Minibinder variants against a bacterial antibiotic biosynthesis monooxygenase

An asparagine at the end of a helix marks this site on the target, a bacterial antibiotic biosynthesis monooxygenase. The starting design, an 83-residue minibinder, surrounds it with aromatic rings and hydrogen bonds. All structures here are generated by a model, and every effect on binding is predicted from them rather than measured.

Target sequence: MFIALYQWKVKEGYEKKFQEGWHRRTKEIYQNCGSFGSRLHQAEDGTWVAYAQWPDRRTYDAAQSIAVIDTDARMMFRESVEESYPDIYMNVVDDLLQAEEYL

Starting binder: QPYSFKDFTKEQKIRFLMNAIPAALKLLEELPGLKSKPAEAFKKFAGMSEDEKEAKLQNMSDDELIELHKLYRELLRELAKLQ

Predicted starting complex, target first:
Amino acid sequence: MFIALYQWKVKEGYEKKFQEGWHRRTKEIYQNCGSFGSRLHQAEDGTWVAYAQWPDRRTYDAAQSIAVIDTDARMMFRESVEESYPDIYMNVVDDLLQAEEYL
Amino acid sequence: QPYSFKDFTKEQKIRFLMNAIPAALKLLEELPGLKSKPAEAFKKFAGMSEDEKEAKLQNMSDDELIELHKLYRELLRELAKLQ
């Protein structure tokens, strides 16, 4: 399983616009491009972090070449970002995530 | 704006597939012996110009475009299993 981790500083007052843009774009990707989904987080220092799961690097790379359909969502996202930090790409080595039903 | 391929306009479906076809053909270069239904569907576009690809997609029905996208998703899953 291939993991992409993204990190951003969001402009003050743009948090709602950022979240809507991210949500709509991520949902388009999930529905059409073969991702396993993503989670959006805000770190304690205010940094925004997205964790995205993909079957493999090839599926991720193919998705990067596909044009965005929801251009309004892309614009909302881009307008809200102050700084993009370098992406981190990882492979799952050991998966001990527990499904909620085990509790 | 709709999220799912099936709900895109015809123009949006074609725009998506105009990018998905080259992506699929690039992946298939890594597995040239693959003969599955998804692989064969995308190989039919090999060697076409951009204008030829677009003309072919324009002549497809909505159901045929949806099927081609479904085959794209199946191809991705198929290649992910061969790692």

That asparagine is the target's Asn32. The site also includes the nonpolar side chains of Ile66 and Ile69 and charged residues such as Lys27, Asp56 and Arg58. The binder meets it mainly with its N-terminal loop and helices 1 and 4. Each mutant carries one edit to the baseline, meaning the best binder design so far.

1. What does Tyr3→Met do in the binder's N-terminal loop?

Prediction: The mutant scores far below the baseline. Tyr3 lies against the target's Arg24 and Lys27, and its backbone hydrogen-bonds to Asn32. With methionine, the model cannot place the binder reliably. A broad ring probably suits those long basic side chains better than a thin, flexible chain does.

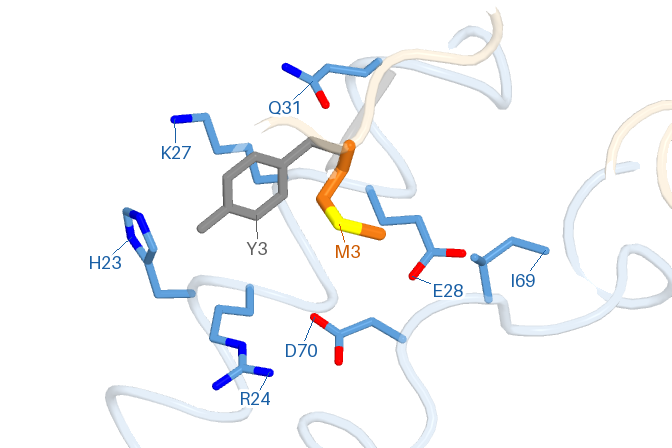
Tyr3→Met, with the old side chain in gray, the new one in orange and target residues, including Arg24 and Lys27, in blue. These views use one predicted model apiece and draw its polar contacts as dashes; only those that persist from model to model count as bonds in the text.

2. How does Phe16→Gln fare in helix 1?

Prediction: By the model, this mutant is much less likely to bind. Phe16 nestles among the target's Asn32, Cys33 and Ile66, whereas the glutamine version yields no dependable complex. A polar amide seems a poor substitute for a ring that covers cysteine and isoleucine.

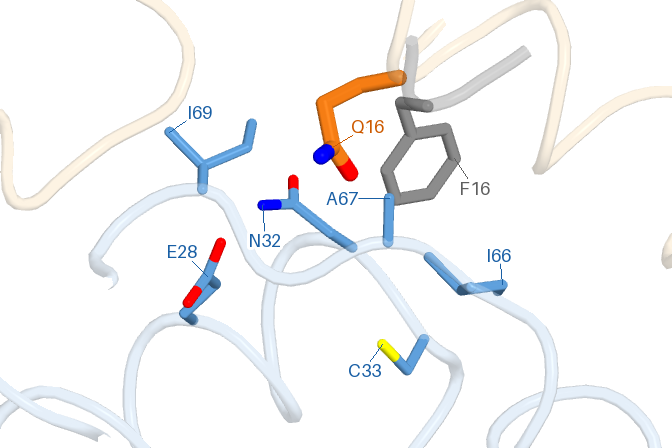
Phe16→Gln beside the target's Asn32, Cys33 and Ile66.

3. What follows from Arg73→Lys in helix 4?

Prediction: The edit is predicted to improve binding greatly, and it enters the baseline. Arginine hydrogen-bonds to the backbone of the target's Gln31. Lysine keeps that bond and the positive charge while also resting against Asn32. Its slimmer tip may fit more easily around the end of the target helix.

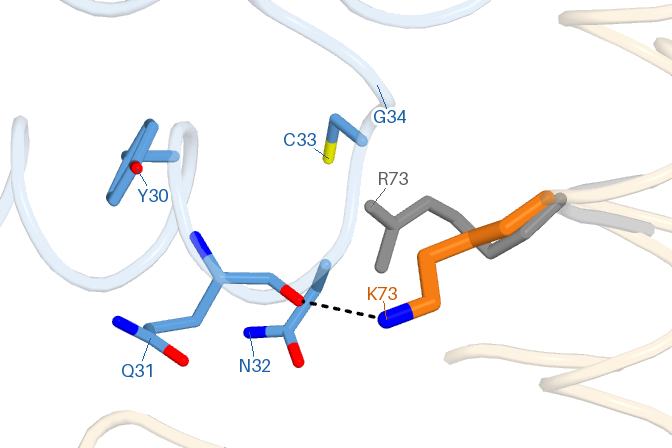
Arg73→Lys with the target's Gln31 and Asn32.

4. What happens with Arg15→Pro in helix 1?

Prediction: This mutant falls far below the new baseline. Arg15 now lies against the target's Ile69, but proline holds no consistent contact. Added packing between binder Glu30 and target Arg58 does not compensate. Proline lacks the backbone NH that a helix uses for hydrogen bonding, so it may also distort helix 1.

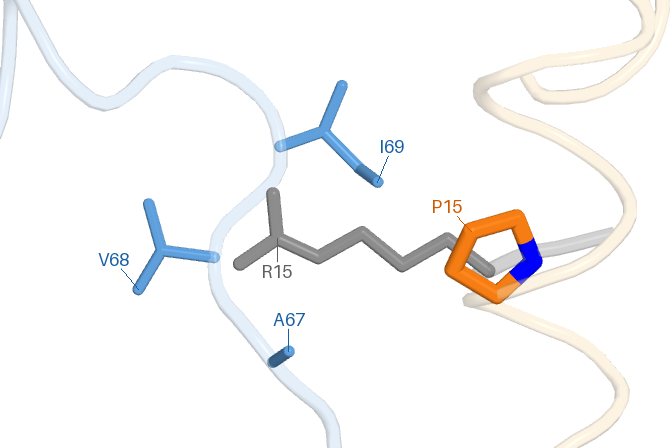
Arg15→Pro near the target's Ala67, Val68 and Ile69.

5. How does the N-terminal loop respond to Phe8→Gln?

Prediction: Binding is expected to be severely impaired. Phe8 spans the target's Asn32 and Ile69, and with glutamine there the binder has no convincing placement. The ring plausibly supplies a broad nonpolar surface linking these parts of the site.

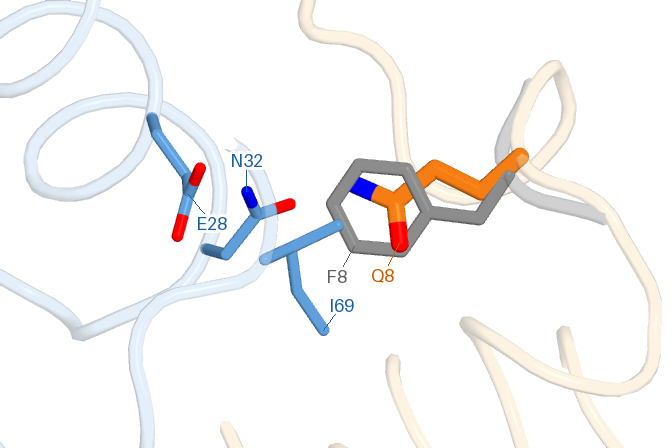
Phe8→Gln laid onto the earlier design's pose, with the target's Glu28, Asn32 and Ile69.

6. What is the effect of Leu76→His in helix 4?

Prediction: The model rates the mutant far less likely to bind. Leu76 sits against the target's Thr59, while histidine leaves the whole arrangement uncertain. A rigid, polar ring may fit against threonine's methyl group less well than leucine does.

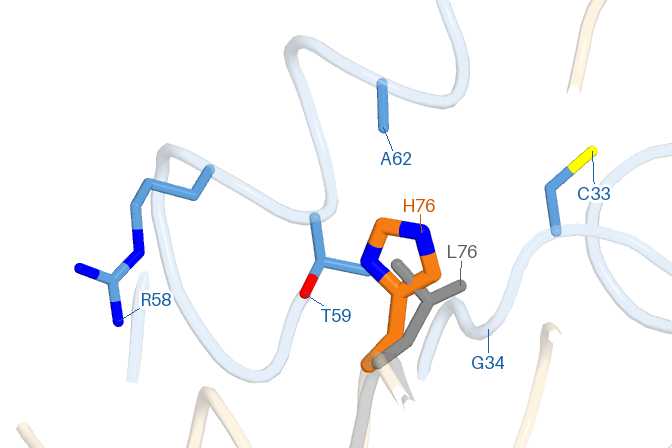
Leu76→His superimposed on the earlier design's pose, near the target's Arg58, Thr59 and Ala62.

7. Where does Leu27→Gln, in helix 1, leave the design?

Prediction: It scores far below the baseline. Leu27 leans on the target's Arg58, and no trustworthy pose emerges with glutamine. Arginine has a hydrocarbon stem beneath its charged tip, which may explain why a nonpolar neighbour suits it here.

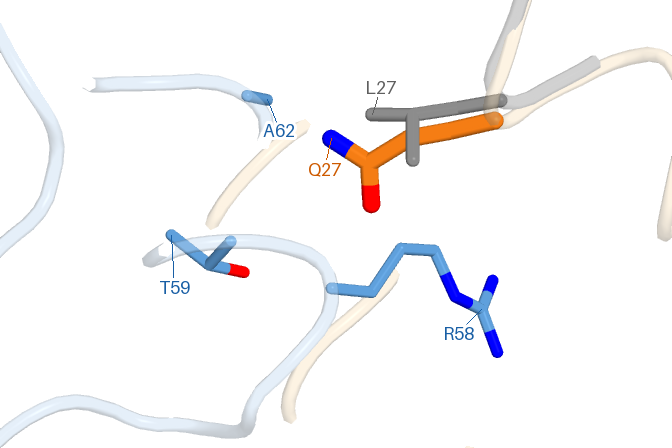
Leu27→Gln with the target's Arg58, Thr59 and Ala62.

8. What comes of Arg15→Phe in helix 1?

Prediction: The edit is predicted to impair binding. Phenylalanine keeps arginine's contact with the target's Ile69 and adds Ala67. Elsewhere, binder Arg77 comes to touch the target's Gly34 and Phe36 and hydrogen-bonds to the Gly34 backbone. These gains do not explain the decline, though arginine's charge or flexibility may matter.

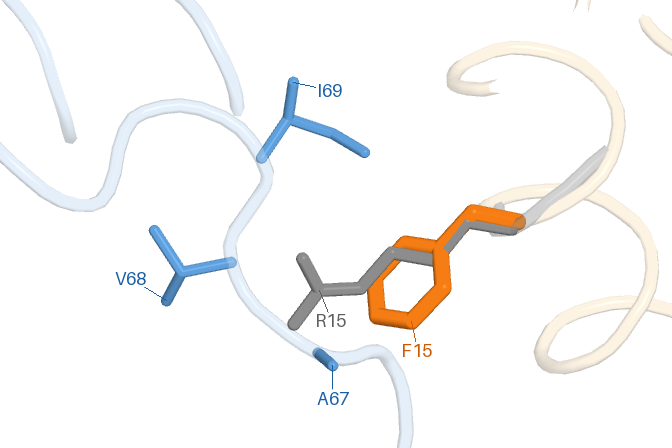
Arg15→Phe alongside the target's Ala67, Val68 and Ile69.

9. Does Gln83→Asn change anything at the binder's C-terminus?

Prediction: The mutant scores about level with the baseline, so Gln83 stays. Glutamine rests against the target's Arg58, while the shorter asparagine hydrogen-bonds to Asp56 and Arg58. At a chain end, such bonds may do little more than replace bonds to water.

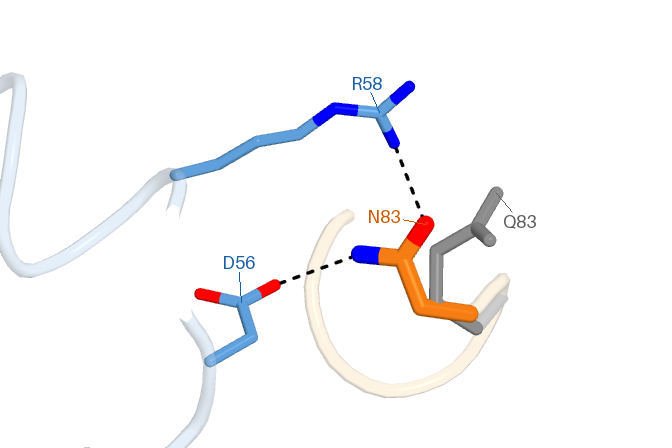
Gln83→Asn with the target's Asp56 and Arg58.

10. What does Leu31→Glu do in the loop after helix 1?

Prediction: By the model, the mutant is more likely to bind, and it becomes the baseline. Leucine only grazes the target's Arg58, whereas glutamate forms a salt bridge with it. Binder Arg77 also gains contact with target Phe36, and binder Ala80 with target Asp56. Trading a little-used nonpolar group for a complementary charge is the likeliest reason for the gain.

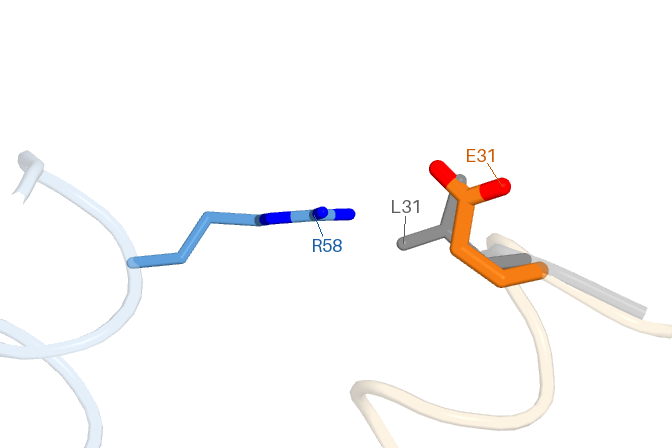
Leu31→Glu next to the target's Arg58.

11. How does Tyr3→Glu fare in the N-terminal loop?

Prediction: A large loss of binding is expected. Tyrosine's packing against the target's Arg24 and Lys27, and its backbone bond to Asn32, give way to a complex the model cannot settle. Although glutamate complements those basic residues, charge apparently cannot stand in for the ring.

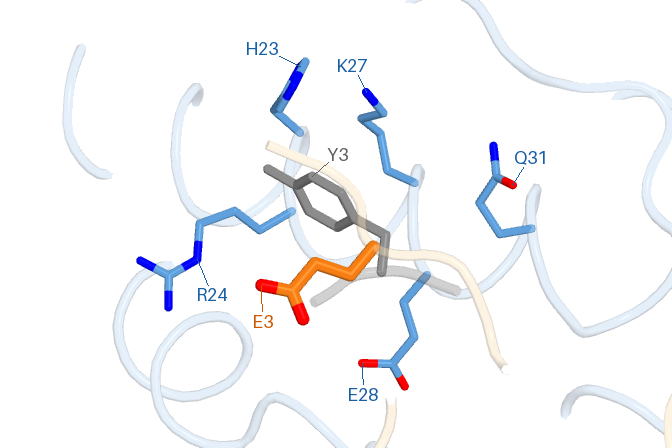
Tyr3→Glu laid onto the earlier design's pose, beside the target's Arg24 and Lys27.

12. With Glu31 in the binder, what does Gln83→Asn do?

Prediction: Modelled binding is essentially unchanged, and the edit is not kept. In this baseline, glutamine touches the target's Asp56 and Arg58. Asparagine hydrogen-bonds to both, which appears to be an even exchange.

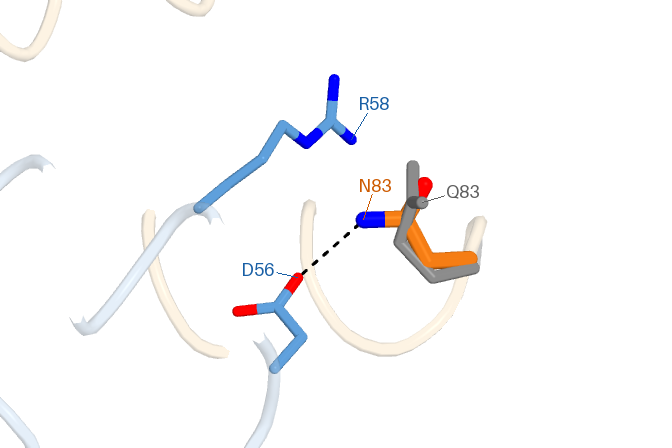
Gln83→Asn near the target's Asp56 and Arg58.

13. What happens with Asn19→Ser in helix 1?

Prediction: The mutant scores above the baseline and replaces it. Asparagine contacts the target's Ile66. Serine keeps that contact, adds Ala67 and hydrogen-bonds to the Ala67 backbone, perhaps because its small side chain allows a closer approach. The gain comes even though binder Tyr72, Arg77 and Ala80 lose their respective contacts with target Ile66, Phe36 and Asp56.

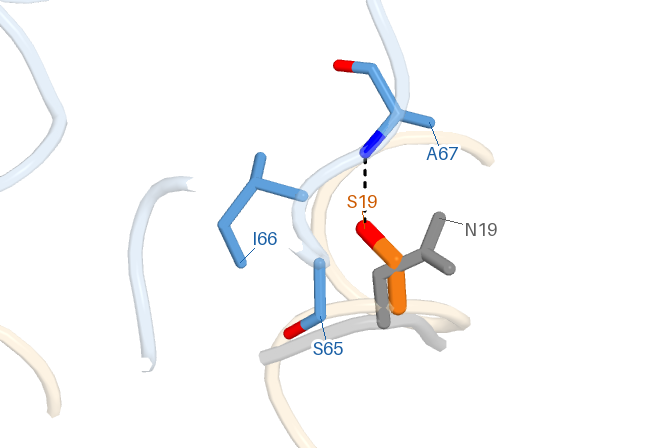
Asn19→Ser with the target's Ser65, Ile66 and Ala67.

14. What is the effect of Phe8→His in the N-terminal loop?

Prediction: The edit is predicted to impair binding sharply. Histidine still reaches the target's Ile69 but loses phenylalanine's contact with Asn32. The backbones of binder Tyr3 and Phe5 lose their hydrogen bonds to Asn32, and Ser4 loses its bond to target Gln31. In return, binder His69 gains a bond to Asn32, and Leu79 meets target Arg58. The smaller, more polar ring seems unable to keep the loop seated.

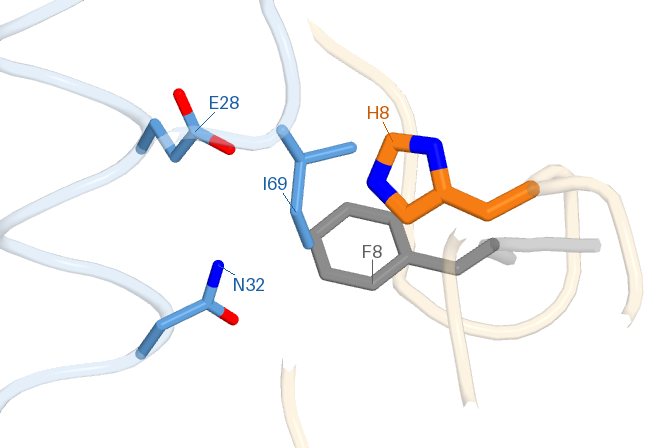
Phe8→His beside the target's Glu28, Asn32 and Ile69.

15. How does Phe8→Ser compare with the baseline?

Prediction: It scores far lower. Where phenylalanine touches the target's Asn32 and Ile69, serine makes no lasting contact. Binder Tyr3 shifts from target Arg24 and Lys27 to Glu28, Asn32 and Ile69, and binder Gln1 parts from target Asp70. This suggests that the loop rearranges to fill the space the ring leaves.

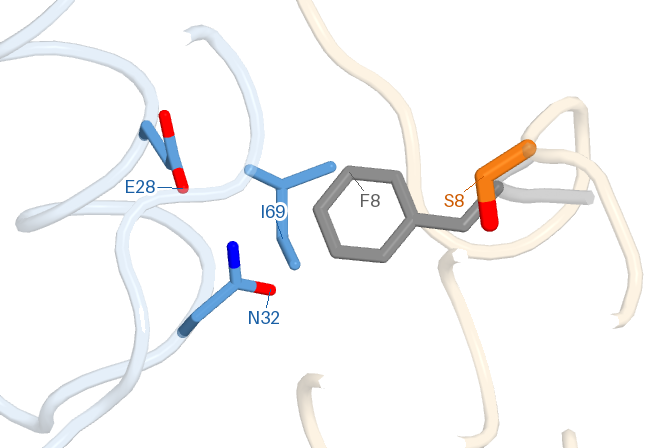
Phe8→Ser with the target's Glu28, Asn32 and Ile69.

16. With Ser19 in the binder, what does Tyr3→Glu do?

Prediction: The mutant is less likely to bind, by the model. This time it holds a pose. Glutamate keeps the backbone bond to the target's Asn32 and the contact with Lys27, where it adds a salt bridge, but loses tyrosine's contact with Arg24. As with the earlier edits at this position, the ring's breadth seems hard to replace.

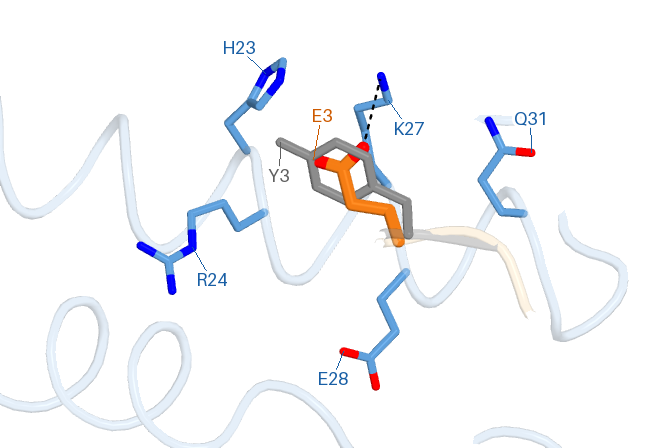
Tyr3→Glu near the target's Arg24, Lys27 and Glu28.

17. What follows from Phe8→Leu in the N-terminal loop?

Prediction: Computed binding is greatly impaired. Leucine loses the target's Asn32 and only brushes Ile69. Binder Ser4 and Phe5 lose their hydrogen bonds to target Gln31 and Asn32, and Phe16 leaves target Cys33. New contacts from binder Gln1, His69 and Leu79 to target Arg24, Asn32 and Arg58, respectively, do not make up for this. Taken with glutamine, histidine and serine, the result suggests that position 8 needs a large, flat shape as well as nonpolar character.

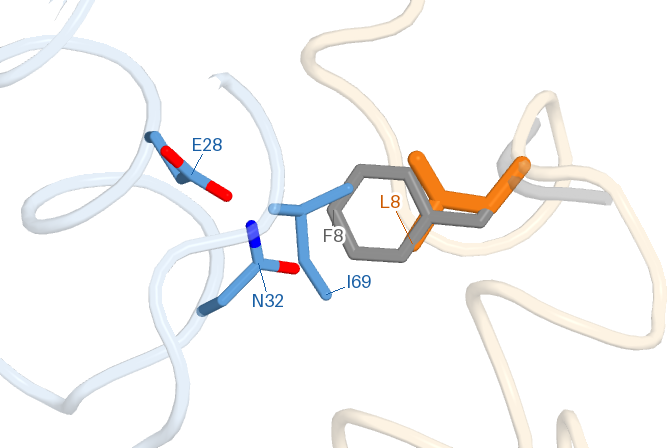
Phe8→Leu alongside the target's Glu28, Asn32 and Ile69.

18. How does Gln83→Asn fare on the baseline carrying Ser19?

Prediction: The two designs score about the same, and glutamine remains. Its contact with the target's Asp56 becomes a hydrogen bond from asparagine. The terminus appears to accept either amide.

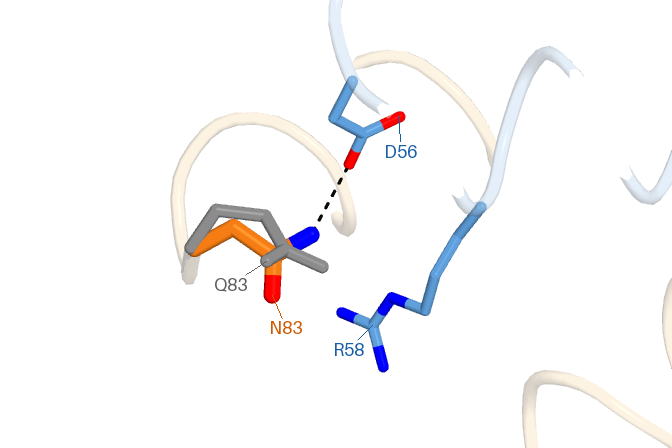
Gln83→Asn beside the target's Asp56 and Arg58.

19. What does Leu76→Phe do in helix 4?

Prediction: This mutant scores below the baseline. Phenylalanine retains leucine's contact with the target's Thr59 and also reaches Ala62, so the contacts alone do not account for the drop. Since histidine also does poorly, the space may suit a branched aliphatic side chain better than a ring.

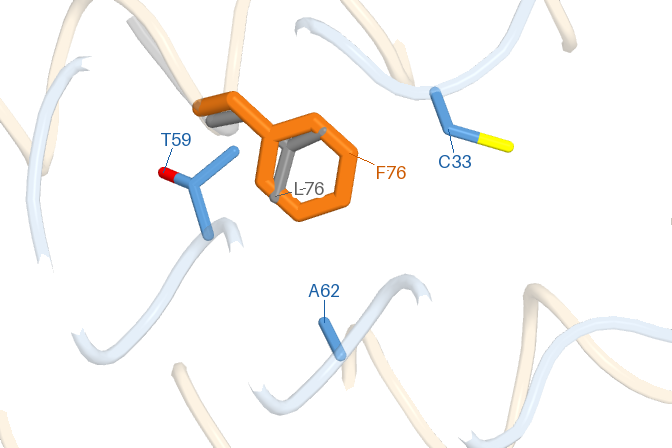
Leu76→Phe with the target's Cys33, Thr59 and Ala62.

The best design overall carries Arg73→Lys, Leu31→Glu and Asn19→Ser. It scores far above the starting design, and its interface is predicted with confidence.

Final binder: QPYSFKDFTKEQKIRFLMSAIPAALKLLEEEPGLKSKPAEAFKKFAGMSEDEKEAKLQNMSDDELIELHKLYKELLRELAKLQ

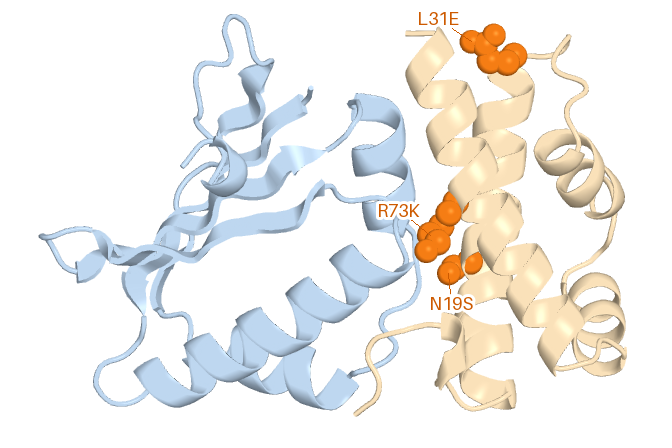
The whole final complex, with the target in pale blue, the binder in pale orange and the side chains that differ from the start as orange spheres.

What does this target want from a binder?

The predictions favor aromatic rings around the target's Asn32 and its neighbours. The binder's Phe8 links Asn32 to Ile69, its Phe16 covers Asn32, Cys33 and Ile66, and its Tyr3 lies across Arg24 and Lys27. Leucine is preferred at binder positions 27 and 76, against target Arg58 and Thr59.

Around that packing, they favor polar side chains of suitable size and charge: lysine at 73 for the target's Gln31 backbone and Asn32, glutamate at 31 for Arg58, and serine at 19 for the Ala67 backbone. Arginine is the best residue tried at 15, and in the final design it lies along target Ala67 and Ile69 and hydrogen-bonds to the Val68 backbone. Position 83 takes glutamine or asparagine about equally.

The predictions disfavor smaller or more polar replacements for the rings, polar replacements for Leu27 and Leu76, and proline at 15. They also caution against judging an edit by added contacts alone, since phenylalanine at 15 or 76 touches more of the target and still scores lower.